# Reading a minibinder interface on a PqqD family protein

How does a small protein cover greasy side chains while also satisfying the backbone and charged groups between them? That is the problem posed by this site on a PqqD family protein from Bacteroidota, where strands and helices present nonpolar surface bordered by acidic and basic residues. Every structure and binding outcome here comes from computation, with nothing measured.

Target sequence: MNLKWQINPEVLSSKIDEEAILMSFEAESYFGLDPVGSRIWELLSKTPVTADELVVHLMEEYEVNEATCREDVQRFIDDMLAKKLIQQVPVSA

Starting binder, 86 residues: MSNFEVSKEEIDEYLDEFMEEIFENSESYEDTEGPYGEFLSNDRLAEILKKKVEQAETQEEKKEMLDILRKMRNAFRAMMEKKKKQ

The two are predicted to dock like this:
Amino acid sequence: MNLKWQINPEVLSSKIDEEAILMSFEAESYFGLDPVGSRIWELLSKTPVTADELVVHLMEEYEVNEATCREDVQRFIDDMLAKKLIQQVPVSA
Amino acid sequence: MSNFEVSKEEIDEYLDEFMEEIFENSESYEDTEGPYGEFLSNDRLAEILKKKVEQAETQEEKKEMLDILRKMRNAFRAMMEKKKKQ
Repeated sequence: MNLKWQINPEVLSSKIDEEAILMSFEAESYFGLDPVGSRIWELLSKTPVTADELVVHLMEEYEVNEATCREDVQRFIDDMLAKKLIQQVPVSA
Repeated sequence: MSNFEVSKEEIDEYLDEFMEEIFENSESYEDTEGPYGEFLSNDRLAEILKKKVEQAETQEEKKEMLDILRKMRNAFRAMMEKKKKQ
């Protein structure tokens, strides 16, 4: 499955050192991201990406095996989606 | 020269307001898996912001923190106005 993810454009973000704070109208909440989460957010902010692409980027920056990284990335994507911080790229015709 | 200087006292006022907003208006999540998750608890987020404000020494660092805190406050006020209209 090569689903692409993008940030929800209504979410505001500010980077604070290696962390980030997100502010969402839809979630009506603030969210803090640790350094890894902040990095994923940055990657998603530049262009829509798949989970596989995120895994590749993270394995270049962190010492982690692929299986663990993939599980963590997918869990984080699922969490962000549930919080309405990201959305699936719309299917184009 | 700039026509304004940002004092630590001014930044602290914005930080205190934001800290109250976090604890009053965000759901209280416990650190279930501890500090190793990708999302920070409200306590951890507050700690990071407070430390960053304490470390701001140059006018550039102070202005950066103030801009972040103002941006967050303005976004929060807009969200609260939307809720009142419901």

In the starting model, the binder's short strand and the loop after it make backbone hydrogen bonds to target Asp34 and Gly32. Its helices cover target Ile16, Ile21, Met23 and Tyr30. Each mutant is made from, and compared with, the best design so far, called the parent sequence.

## The second helix and the neighbouring strand

The L45D mutant makes a predicted interaction that loses strength against the parent sequence. Binder Leu45, in the second helix, rests on target Ile21 and Gly32. Aspartate instead meets target Leu12 and hydrogen-bonds to the Ser13 backbone, with the binder in a different pose. A carboxylate is costly to strip of water, so it probably cannot take over leucine's nonpolar seat.

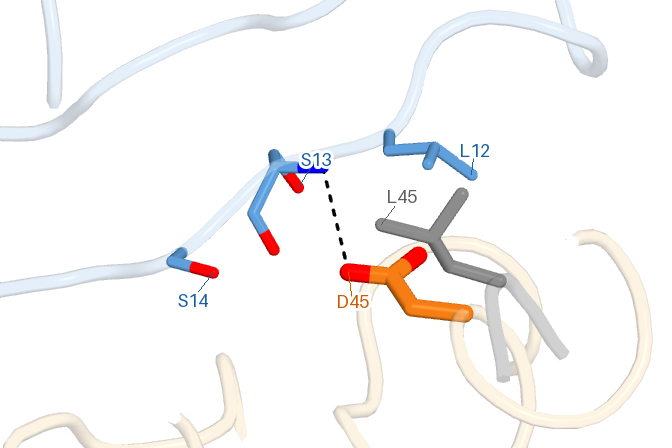
L45D near target Leu12, Ser13 and Ser14, with the old binder overlaid on the new pose, the old side chain gray, the new one orange and target residues blue. Only one of the repeated predictions is pictured each time, with dashes for its possible hydrogen bonds; the text counts only contacts that most of the models share.

The binder with E21Y and L45A is predicted to be a far weaker hit than the parent. Binder Glu21, in the first helix, has no steady target contact to lose, whereas alanine removes most of the side chain that covers target Ile21. The mutant cannot be placed reliably on the target, and this pairing cannot separate the effects of the two replacements.

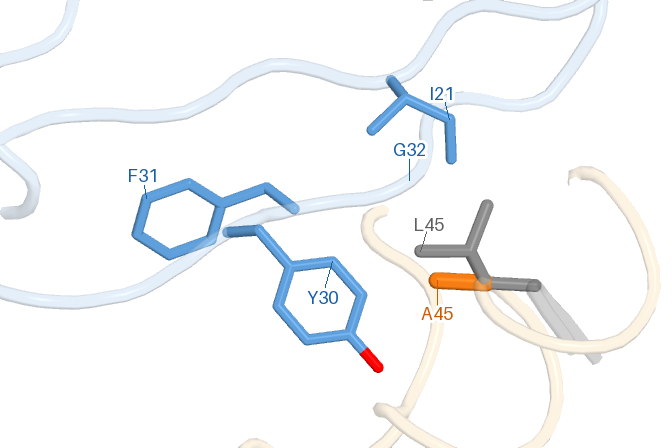
L45A beside target Ile21, Tyr30, Phe31 and Gly32.

For E38R, predicted affinity stays about level with the parent. This binder strand position keeps its backbone hydrogen bond to target Asp34, and arginine adds salt bridges to Asp34 and Asp72 and packing against Val36 and Phe76. Meanwhile, binder Lys83 loses its salt bridge to target Glu28. The gains and the loss may cancel, and the replacement is not kept.

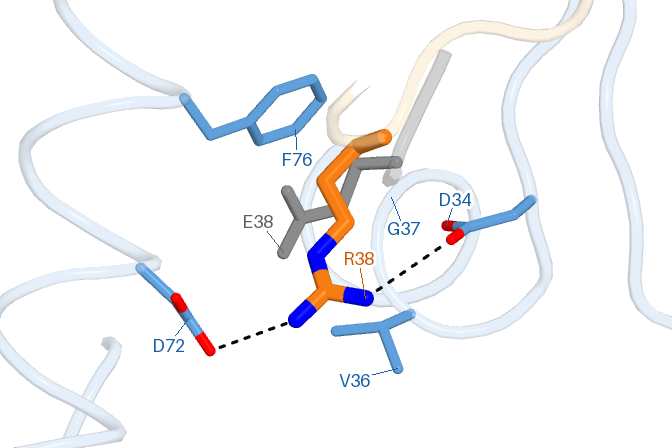
E38R among target Asp34, Val36, Asp72 and Phe76.

In the L45H mutant, modelled recognition of the target is far poorer than in the parent. No dependable pose emerges, so there are no new contacts to read. Histidine's flat, polar ring is plausibly a poor substitute for leucine against target Ile21 and Gly32.

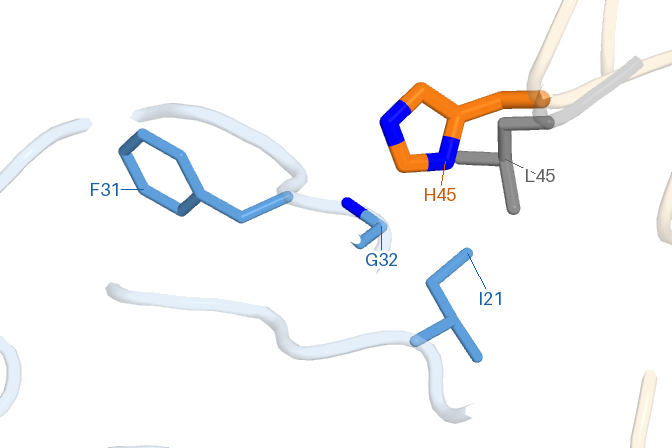
L45H overlaid on the earlier pose, near target Ile21, Phe31 and Gly32.

## Around the target's aromatic side chains

With Y36W introduced, predicted affinity holds roughly steady. Binder Tyr36, in the loop before the strand, only grazes target Asp34. Tryptophan makes a backbone hydrogen bond there and reaches target Val36, Ile40, Leu58, Asp72, Val73 and Phe76, while binder Phe39 leaves target Leu85. The contacts do not explain why so much added packing brings no benefit, and tyrosine stays.

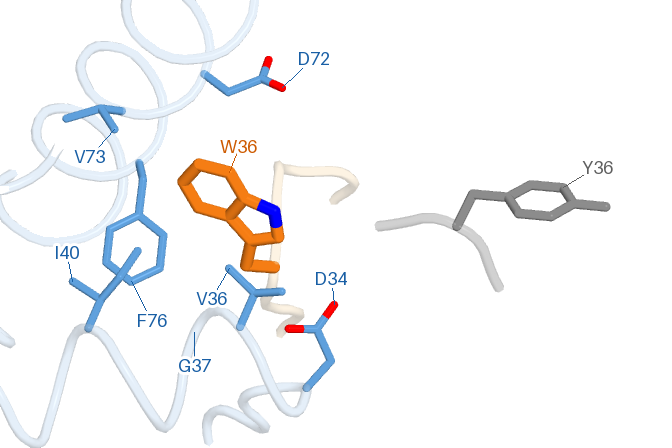
Y36W near target Asp34, Val36, Ile40 and Phe76, with the old binder overlaid on the new pose.

The F76M mutant makes an interaction that keeps about the computed strength of the parent. Binder Phe76, in the third helix, lies against target Tyr30, and methionine does the same. Binder Glu21 and Leu40 also pick up contacts with target Tyr30 and Glu19, respectively. An aromatic ring seems unnecessary at this binder position, but the parent remains unchanged.

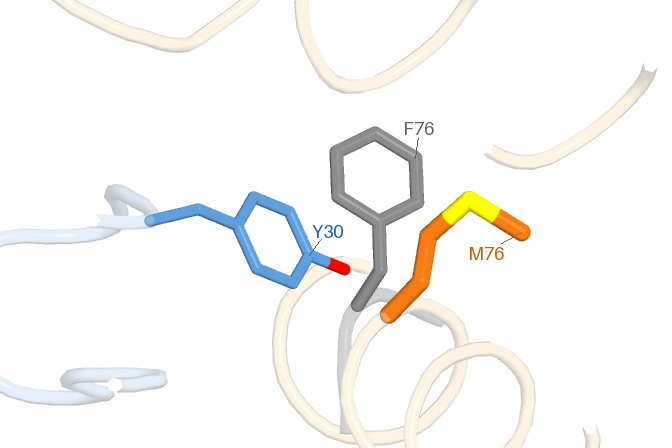
Binder replacement F76M beside target Tyr30.

The binder with S26K and G37L is predicted to be a stronger hit, and it becomes the parent sequence. Binder Ser26, in a loop, just brushes target Tyr30, and lysine finds no lasting partner. Binder Gly37, in the strand, scarcely meets target Asp34, whereas leucine settles among target Phe31, Leu33, Phe76, Asp79, Met80 and Leu85.

Binder Phe39, which covers much of that largely nonpolar patch in the starting model, now leaves target Lys83 and Leu85 and touches Ser29. Filling the patch with leucine is an attractive explanation, although neither replacement is tested alone.

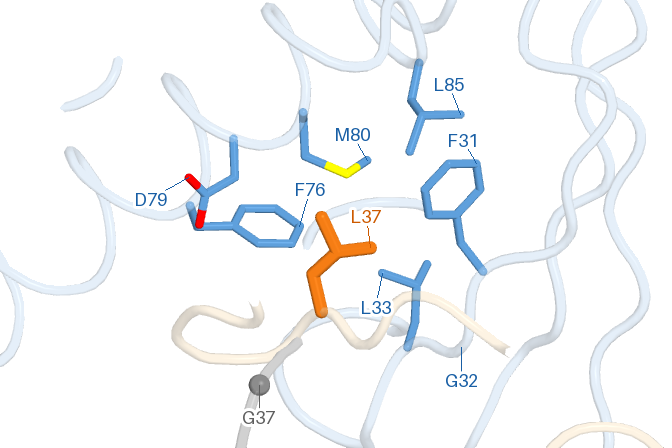
G37L among target Phe31, Leu33, Phe76, Met80 and Leu85, with the old binder overlaid on the new pose.

## Helices over the target's strands

For L45W, predicted affinity is diminished against the new parent. Binder Leu45 now lies on target Ile21 and Tyr30, and tryptophan keeps both partners. Binder Leu49 gains contact with target Ile21, but binder Met72 loses its packing and backbone hydrogen bond to target Tyr30. The bulky indole may crowd its neighbours, suggesting that hydrophobicity alone is insufficient here.

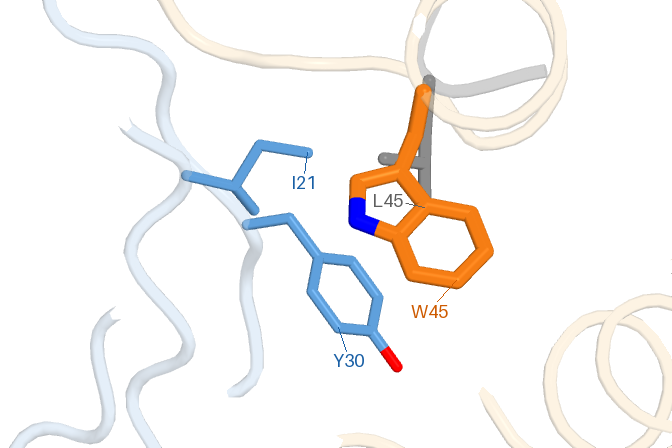
L45W beside target Ile21 and Tyr30.

In the A75G mutant, predicted recognition improves over the parent, and the replacement is carried forward. Binder Ala75, in the third helix, presses on target Met23, while glycine only skims Leu12, Met23 and Phe25. Binder Ser28 gains a backbone hydrogen bond to target Ser29, and binder Met72 loses its bond to target Tyr30. Glycine usually destabilizes a helix, but removing the methyl group may let this one settle more comfortably. The contacts alone do not establish the cause.

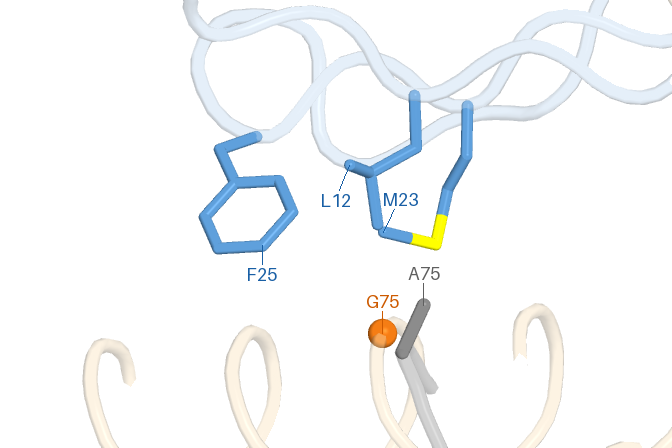
A75G near target Leu12, Met23 and Phe25.

## The strand and the loop leading into it

With E38R introduced into this parent, predicted affinity falls. Binder Glu38 now pairs its backbone with target Gly32, so the strand's alignment differs from that of the starting model. Arginine pairs with target Asp34 again and touches Val36, Gly37 and Phe76. The pose shifts, breaking the bond from binder Ser28 to target Ser29 and separating binder Glu30 from target Phe31 and Lys83. A previously neutral replacement appears costly once it competes with a different strand alignment.

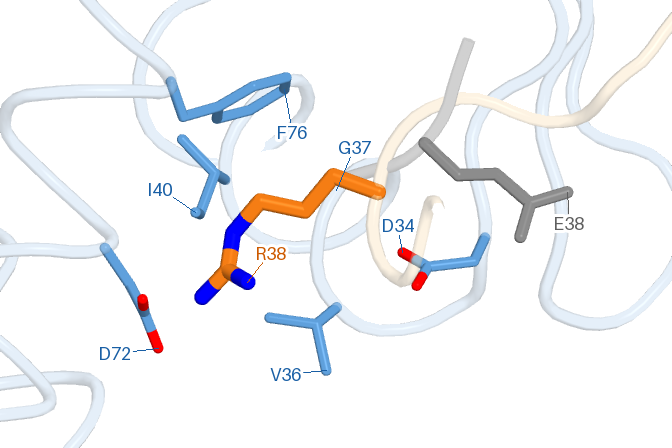
E38R near target Asp34, Val36, Gly37 and Phe76, with the old binder overlaid on the new pose.

The mutant carrying Y36R and K52H makes a predicted interaction that loses a great deal of strength. In this parent, binder Tyr36 pairs its backbone with target Asp34 and nestles against Val36, Gly37, Ile40, Asp72 and Phe76. Arginine keeps the backbone bond and forms salt bridges with target Asp34 and Asp72, but gives up Gly37 and Ile40.

In the second helix, histidine retains binder Lys52's contact with target Ile16 but loses its salt bridge to Asp17, as suits a mostly uncharged ring. The contacts of binder Ser28 and Glu30 also disappear. Either replacement, or both, could be responsible.

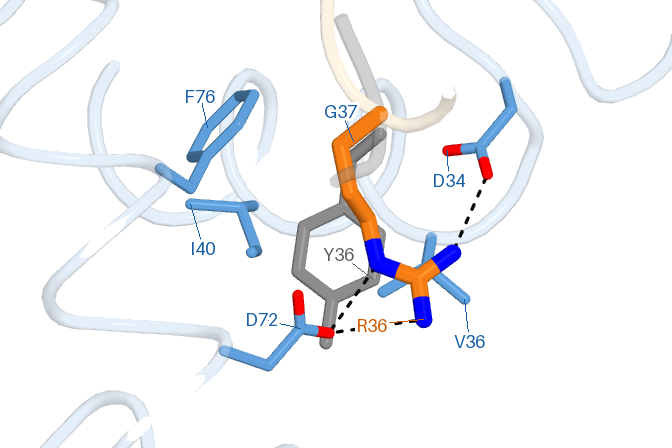
Y36R among target Asp34, Val36, Ile40, Asp72 and Phe76.

The binder with L37F is a far weaker predicted hit than the parent. Leucine occupies the patch around target Phe31, Leu33 and Met80. Phenylalanine lands instead among target Val36, Ile40, Leu58, Asp72, Val73 and Phe76, largely where binder Tyr36 sits in the parent. The pose shifts, and binder Ser28 and Glu30 again lose their partners. The rigid ring probably fits leucine's niche poorly.

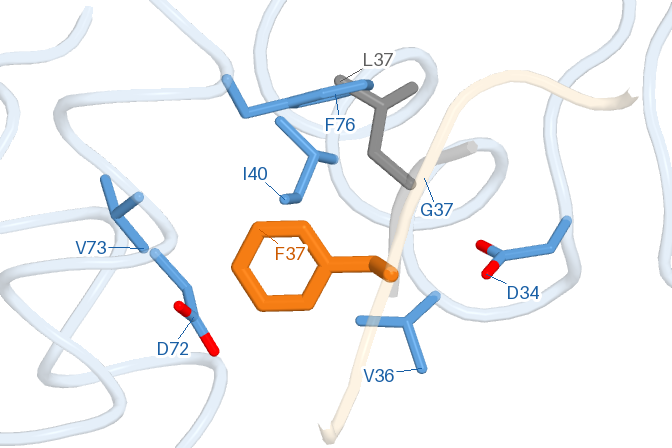
L37F near target Val36, Ile40, Val73 and Phe76, with the old binder overlaid on the new pose.

For Y36L, computed affinity is greatly diminished. The backbone bond to target Asp34 survives, as does packing on Val36 and Phe76, but leucine misses Gly37, Ile40 and Asp72. Binder Glu33 and Gly34 lose their backbone hydrogen bonds to target Asp79, and binder Ser28 loses its bond too. A broad aromatic side chain may both fill this surface and steady the preceding loop, which would fit the earlier tolerance of tryptophan.

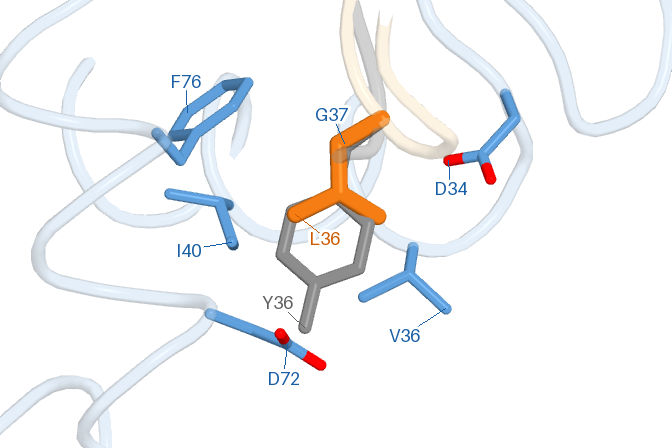
Y36L among target Asp34, Val36, Ile40, Asp72 and Phe76.

## The surface around target Ile21

In the L45A mutant, predicted recognition is far poorer than in the parent. Alanine still touches target Tyr30 but no longer reaches Ile21. New contacts from binder Phe18 and Phe23 accompany the loss of those from Ser28 and Glu30. Taken with aspartate, histidine and tryptophan, this suggests that position 45 needs both leucine's nonpolar character and its intermediate size.

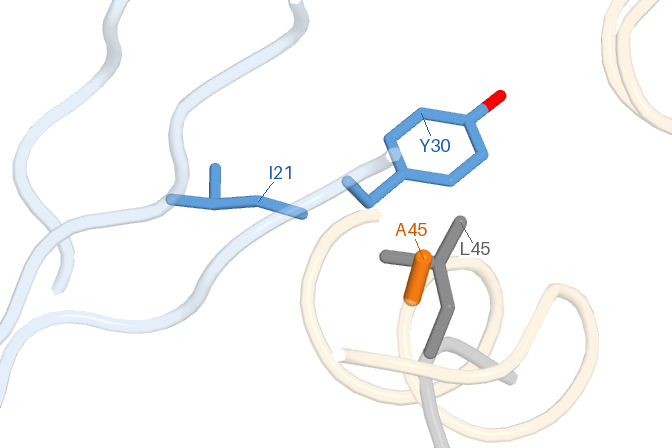
L45A beside target Ile21 and Tyr30.

With E33I and I48W introduced, expected affinity falls steeply. Binder Glu33, in the loop, makes backbone hydrogen bonds to target Arg75 and Asp79, while binder Ile48, in the second helix, lightly touches target Ile21. The mutant has no trustworthy pose. Branched isoleucine could distort the loop, or tryptophan could crowd the interface, but the cause remains unresolved.

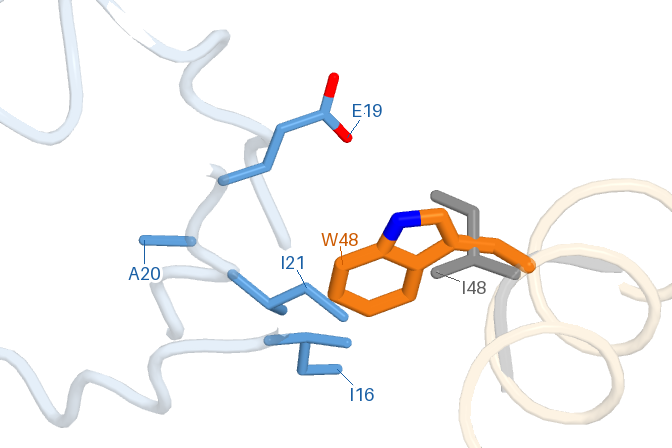
I48W overlaid on the earlier pose, near target Ile16, Glu19, Ala20 and Ile21.

The M72L mutant makes an interaction that gains predicted strength over the parent, and the replacement is kept. At this third-helix position, both side chains lie on target Ile21 and Tyr30, but leucine restores the backbone hydrogen bond to Tyr30. That bond may be only part of the reason, since A75G improves the prediction while losing it. Leucine is also less flexible than methionine and may cost less to hold in place.

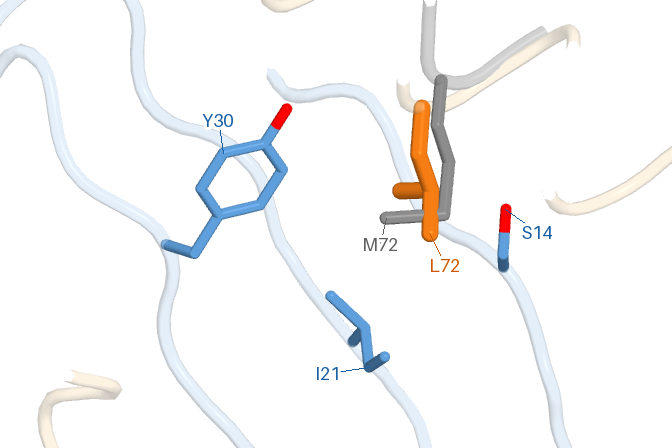
M72L near target Ser14, Ile21 and Tyr30.

## What the target's surface favors

The best design carries S26K, G37L, M72L and A75G. It is predicted to bind far better than the starting binder, and its interface is modelled with confidence.

Final sequence: MSNFEVSKEEIDEYLDEFMEEIFENKESYEDTEGPYLEFLSNDRLAEILKKKVEQAETQEEKKEMLDILRKLRNGFRAMMEKKKKQ

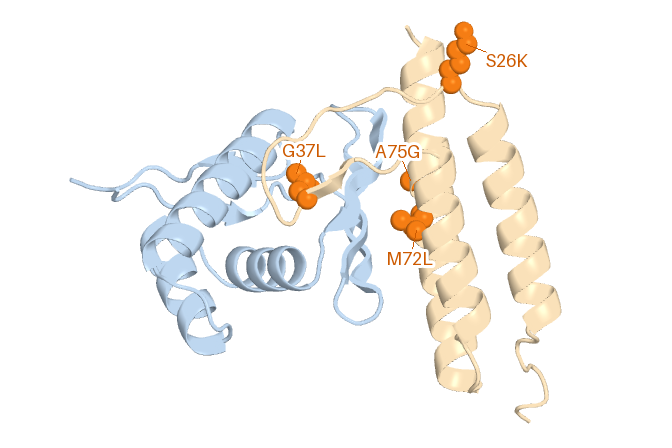
The final complex, with the target pale blue, the binder pale orange and side chains that differ from the start as orange spheres.

The predictions favor a binder whose residues 36, 38 and 40 pair their backbones with target Asp34, Gly32 and Tyr30. Along that stretch, they favor an aromatic residue at 36 against target Val36, Ile40 and Phe76, and leucine at 37 in the patch around target Phe31, Leu33 and Met80. In the binder's helices, they favor leucines at 45 and 72 over target Ile21 and Tyr30, and glycine over alanine at 75.

At the rim, the best model has salt bridges from binder Glu30 to target Lys83 and from binder Lys52 to target Asp17, plus loop backbone bonds to target Ser29 and Asp79, though none is tested in isolation.

The predictions disfavor polar, tiny or oversized side chains at binder position 45, phenylalanine at 37, leucine at 36, and arginine at 38 once the strand has this alignment. They favor side chains that fit without disturbing their neighbours over those that simply add contacts.